Our starting design is a 65-residue minibinder with a long helix and three strands, set against a PHP domain-containing protein from Enterobacteriaceae.

The target sequence: MYTNVGSYWYKFDFHTHTPASSDYKAPAETAKEWLIALMEREVDCVAVTDHVSGAWIDILKQELKALETSYQEYRPLILFPGCEITVSTGQSRVHILSIFDPSCGTAKINGVLGMCGITEGHGDAESTCATESVDKVIELISKENGIAIPAHIDGPKGLLKGIKNNNSEISTWAKKIVAAEFVDLNYP

The starting binder: SRRERRRRRVQRDAWKLLAVAASVAQSDDDDAEASVVLEDDDGRYELVARRRGGELYARITEYER

The binder's helix lies across a hydrophobic surface that includes target Phe12, Phe14, Phe80 and Ile149. Its third strand pairs, backbone to backbone, with the target's N-terminal stretch from Thr3 to Phe12. All the structures and binding effects here are computed, not measured. Each step mutates the best binder so far, which we call the parent.

We begin with Ile60Met and Glu62Leu in the third strand. Ile60 makes a backbone hydrogen bond to target Tyr8, while Glu62 makes them to target Val5 and Gly6 and rests against Val5. The predicted effect is neutral, so the parent stays. Met60 only grazes the target, but Leu62 keeps the glutamate's contacts, plausibly because backbone pairing needs no particular side chain.

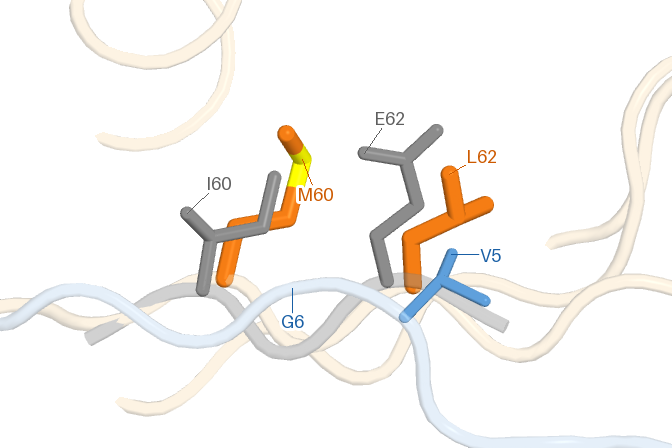
Glu62Leu and Ile60Met near target Val5 and Gly6, with the old binder overlaid on the new pose, old side chains in gray, new ones in orange and target residues in blue. Only one of the repeated predictions is pictured each time, with dashes for its possible hydrogen bonds; the description keeps to bonds found in a majority of the models.

Next come Ala22Asp and Arg59Tyr. In the helix, Ala22 touches target Phe14 and Ile149; in the third strand, Arg59 lies against target Tyr8 and Trp9. This is expected to be a much weaker binder, and we discard it. No reliable pose emerges. Burying a carboxylate among hydrophobic residues is a likely cost, though we cannot separate the two mutations.

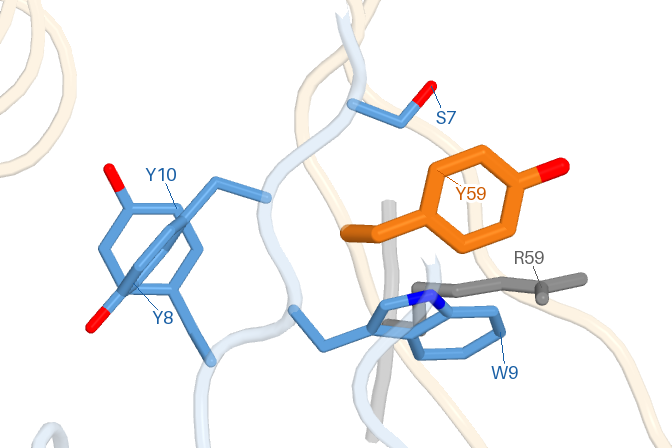
Arg59Tyr beside target Ser7, Tyr8, Trp9 and Tyr10.

Leu17Ile changes a helix residue that sits against target Tyr10 and Phe12. The predicted effect is negative, and the parent stands. Again the pose is uncertain, so we can only speculate: isoleucine branches close to the backbone, which may suit both the helix and these rings less well.

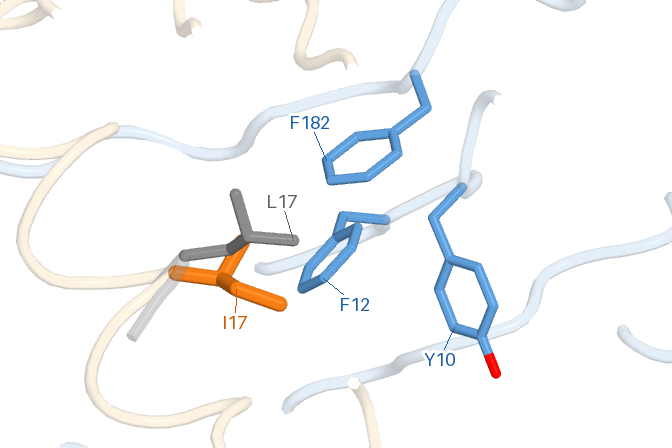
Leu17Ile with target Tyr10, Phe12 and Phe182.

Now take Val10Leu with Leu56Ile. Val10, in the helix, just brushes target Tyr10. Leu56, in the third strand, pairs with the backbone of target Phe12 and contacts the Phe12 and Phe14 rings. Together they are predicted to stabilize the complex, and both enter the parent. Leu10 reaches target Tyr10, Asp44, Pro76 and Ile78, while Ile56 keeps the old contacts. Binder Glu55 loses its salt bridge to target Arg41. The longer reach at position 10 is an attractive explanation, but neither mutation is tested alone.

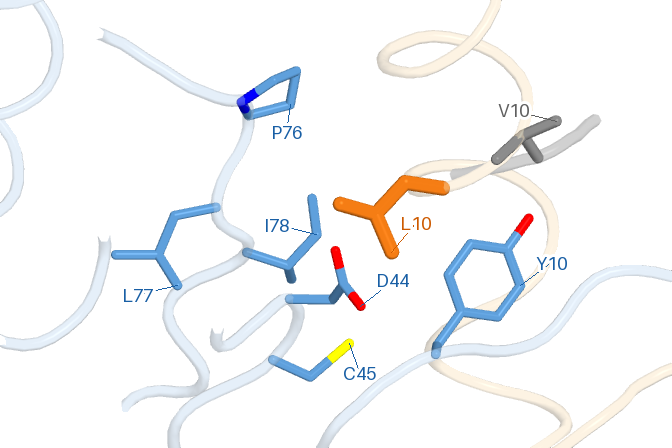
Val10Leu near target Tyr10, Asp44, Pro76 and Ile78, with the old binder overlaid on the new pose.

In the first strand, Leu38Glu replaces a side chain that now touches target Val178. Predicted binding hardly changes, and we keep leucine. Glu38 merely skims target Lys175, suggesting that the original hydrophobic contact contributes little.

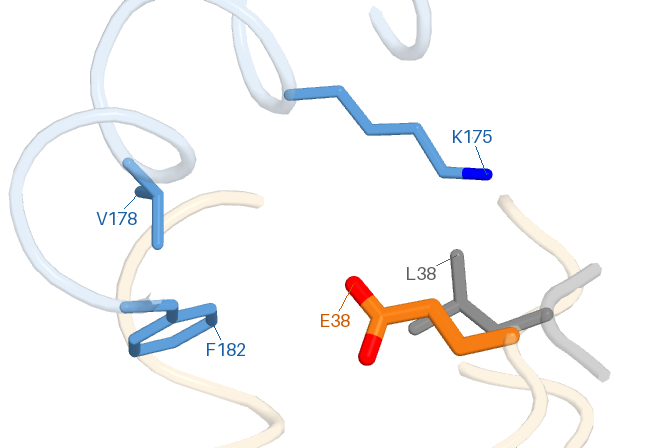
Leu38Glu with target Lys175, Val178 and Phe182.

Back in the helix, Ser23Val alters a residue that, in this parent, rests on target Trp173. The predicted effect is strongly positive, and Val23 is carried forward. It meets the same tryptophan, presumably offering a better nonpolar partner than a hydroxyl does. Far along the helix, binder Arg6 gains contact with target Tyr8 and hydrogen bonds to Trp9 and Tyr10, so some of the benefit may come from how the whole helix settles.

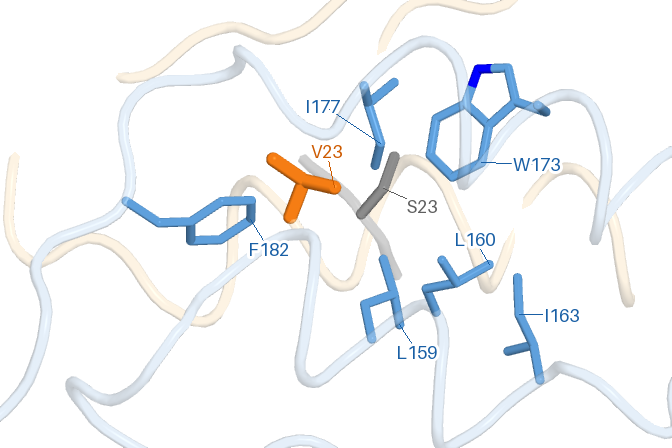
Ser23Val among target Leu160, Ile163, Trp173 and Ile177.

Val36Arg sits in the first strand, where the valine contacts target Ile177. The mutation is predicted to destabilize the complex and is dropped. Arg36 lies against target Phe182 instead; a long, charged side chain is probably a poor substitute on this hydrophobic patch.

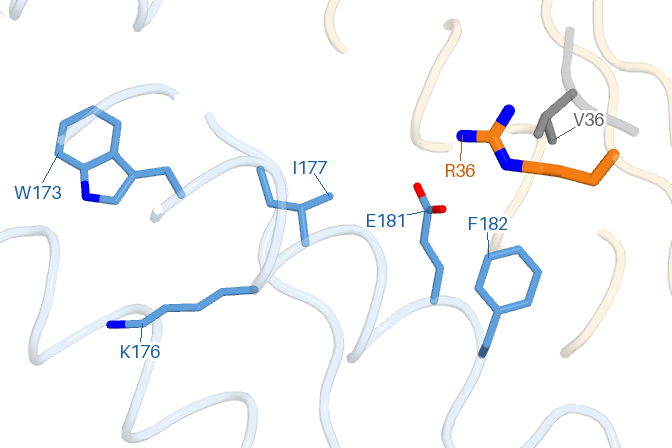
Val36Arg near target Trp173, Ile177 and Phe182.

The next step combines Ala58Asp and Arg59Met in the third strand. Ala58 pairs with the backbone of target Tyr10 and touches Phe12, while Arg59 covers target Ser7, Tyr8 and Trp9. We expect a far weaker binder, so neither is kept. Asp58 retains alanine's contacts, but Met59 loses Tyr8, the pose shifts, and binder Arg6 and Arg9 each give up a hydrogen bond. A charge against Phe12 may be responsible, or the missing arginine, or both.

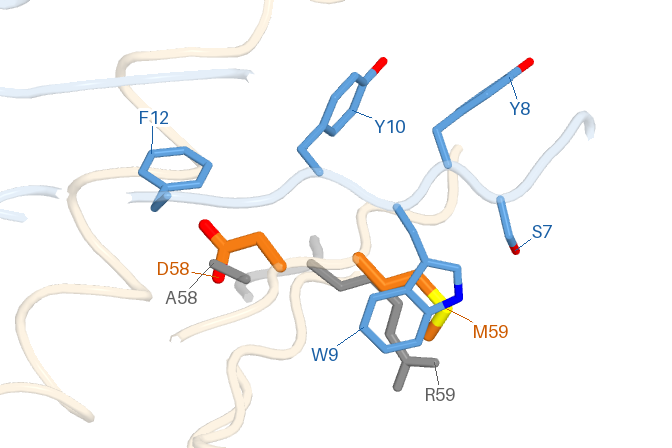
Ala58Asp and Arg59Met along target Ser7 to Tyr10 and Phe12.

Arg9Asp changes a helix residue that hydrogen-bonds to the backbone of target Val5 and Gly6 and leans on Tyr8. Here the predicted effect is negative, and arginine stays. Asp9 makes no lasting target contact, and binder Arg6 loses hydrogen bonds too. Aspartate is short and cannot donate to backbone carbonyls, which likely explains the loss.

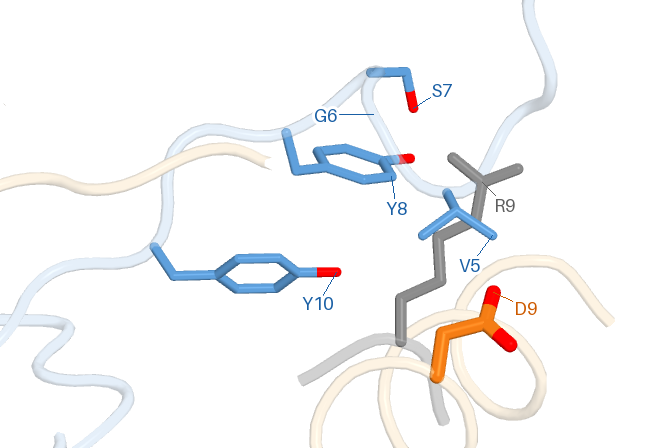
Arg9Asp beside target Val5, Gly6 and Tyr8.

Tyr57Phe removes a hydroxyl from a third-strand ring lying against target Trp9 and Lys11. The complex is predicted to be about as stable as before, leaving the parent unchanged. Phe57 keeps both neighbours, so the hydroxyl appears dispensable.

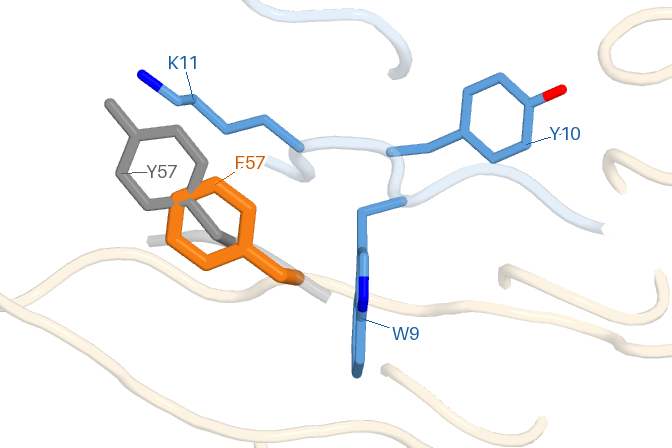
Tyr57Phe with target Trp9, Tyr10 and Lys11.

With Leu18Ala, we shorten a helix residue that contacts target Phe12, Phe14, Phe80 and Ile99. The result is expected to be a stronger binder, and it becomes the parent. Ala18 touches only Phe80, but binder Ala14 gains target Ile78 and Phe80, and binder Trp15 gains Ile99. Perhaps leucine crowds this spot, and removing its bulk lets the neighbouring residues sit closer.

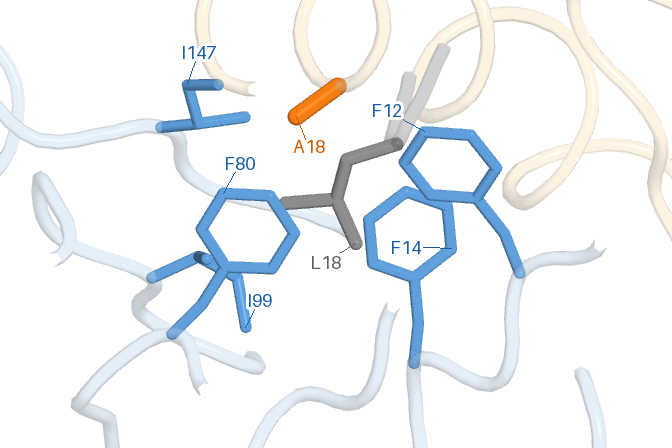
Leu18Ala facing target Phe12, Phe14, Phe80 and Ile99.

Consider Arg6His together with Val36Ile. Arg6, early in the helix, lies on target Tyr8 and Tyr10, hydrogen-bonds to Trp9 and Tyr10, and forms a salt bridge with Asp44, despite the nearby positive charge of target Arg75. Val36 now touches target Val178. The pair is predicted to destabilize the complex, and we set it aside. His6 retains only Tyr8, Ile36 has no stable partner, and binder Arg9 loses its hydrogen bonds. Dismantling the arginine network seems a likely cause, although Ile36 may contribute.

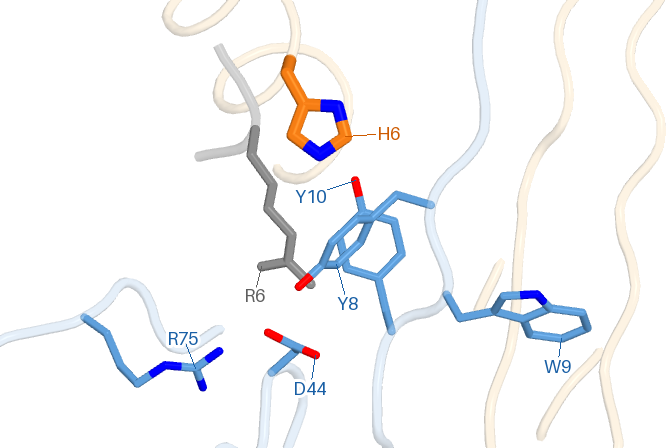
Arg6His with target Tyr8, Trp9, Tyr10, Asp44 and Arg75.

Then we have Ala22Phe and Glu55Lys. Ala22 sits against target Ile149, and Glu55, in the third strand, against target Lys11. The predicted effect is strongly negative, so the parent holds. Phe22 extends to target Ile147 and Ala148 as well, but other helix contacts disappear, including binder Ala14 with target Phe80. Lys55 stays beside Lys11. The ring may wedge the helix out of place, and the lysines may repel; this step cannot tell us which matters.

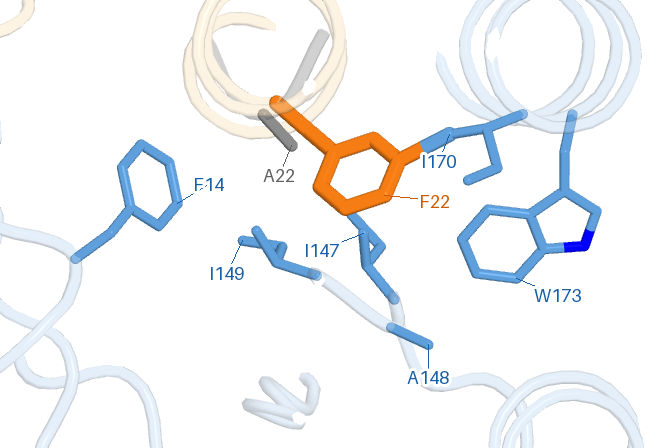
Ala22Phe among target Phe14, Ile147, Ala148 and Ile149.

Ile56Val comes with Arg65Leu. Ile56 contacts target Phe12 and Phe14, while Arg65, at the binder's C-terminus, rests on and hydrogen-bonds to target Tyr2. A weaker binder is expected, and both mutations are left behind. Val56 keeps its backbone pairing but no longer reaches Phe14, and Leu65 touches Tyr2 without the hydrogen bond. Binder Arg6 also loses contacts. Any of these losses could contribute.

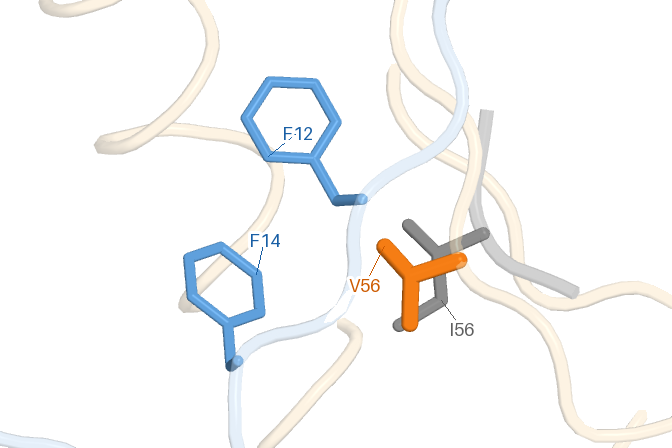
Ile56Val beside target Phe12 and Phe14.

Now for Gln11Tyr and Asp31Val. Gln11, in the helix, scarcely reaches target Ile78, and Asp31, in a loop, has no consistent target partner. The predicted effect is negligible, and neither is adopted. Tyr11 does settle against Ile78, while Val31 stays clear of the target. Binder Leu10 loses target Cys45, possibly offsetting the added contact.

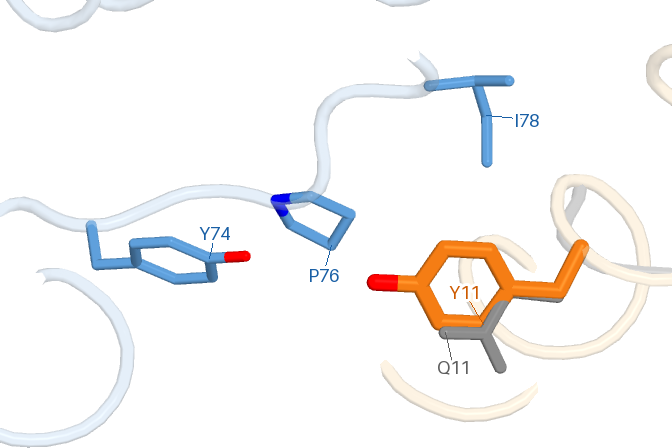
Gln11Tyr near target Tyr74, Pro76 and Ile78.

Glu62Ser returns us to the third strand, where the glutamate touches target Val5 and pairs with its backbone. Predicted stability is essentially unchanged, and we retain the parent. The pose shifts: Ser62 meets target Tyr2, binder Arg59 gains a hydrogen bond to target Gly6, and binder Arg6 and Arg9 lose some of theirs. The contacts do not readily explain why this costs so little.

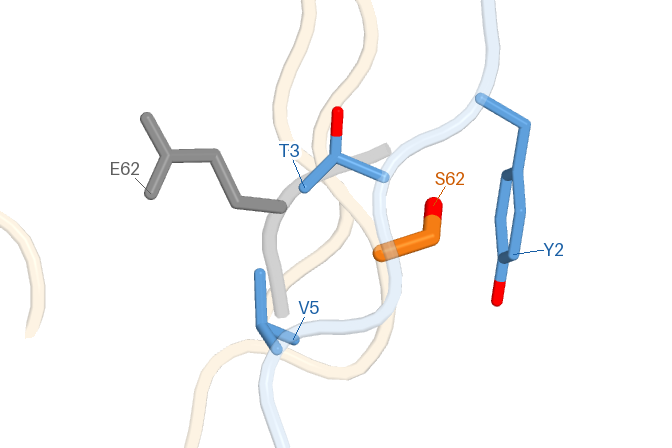
Glu62Ser near target Tyr2, Thr3 and Val5, with the old binder overlaid on the new pose.

The best design overall carries Val10Leu, Leu18Ala, Ser23Val and Leu56Ile. It has a confidently modelled interface and is expected to be a much stronger binder than the start.

Its sequence: SRRERRRRRLQRDAWKLAAVAAVVAQSDDDDAEASVVLEDDDGRYELVARRRGGEIYARITEYER

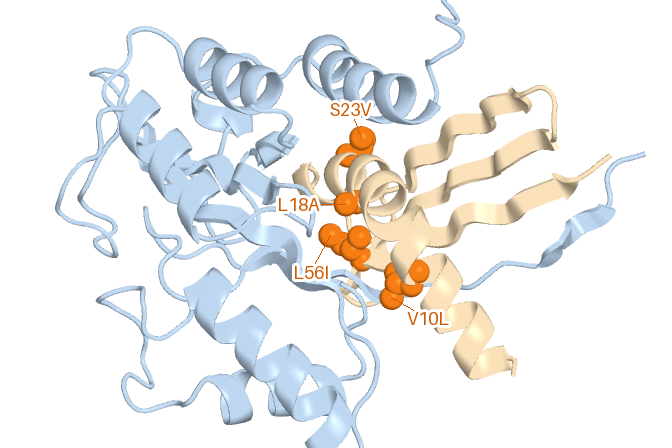
The final complex, with the target in pale blue, the binder in pale orange and side chains that differ from the start as orange spheres.

So what does this target want? The predictions favor a strand paired with its N-terminal stretch, and a helix fitted closely to its hydrophobic face. On the binder's helix, they favor leucine at 17 against target Tyr10 and Phe12, alanine at 18, and valine over serine at 23, though Val23's contact with Trp173 is not evident in the final model. Binder Trp15, never varied, spans target Phe80 to Ile147. Arg9 supplies hydrogen bonds to the target backbone, and Val36 fares better than arginine.

Paired mutations give more tentative support to binder Leu10 reaching target Ile78, Ile56 reaching Phe14, Arg6 beside Asp44, Arg59 along Tyr8 and Trp9, and small, nonpolar residues at 22 and 58. Binder positions 38, 57 and 62 tolerate the substitutions tried. The predictions argue for avoiding charge against the hydrophobic face, aspartate in place of Arg9, and excess bulk beneath the helix, where a smaller side chain can be the better fit.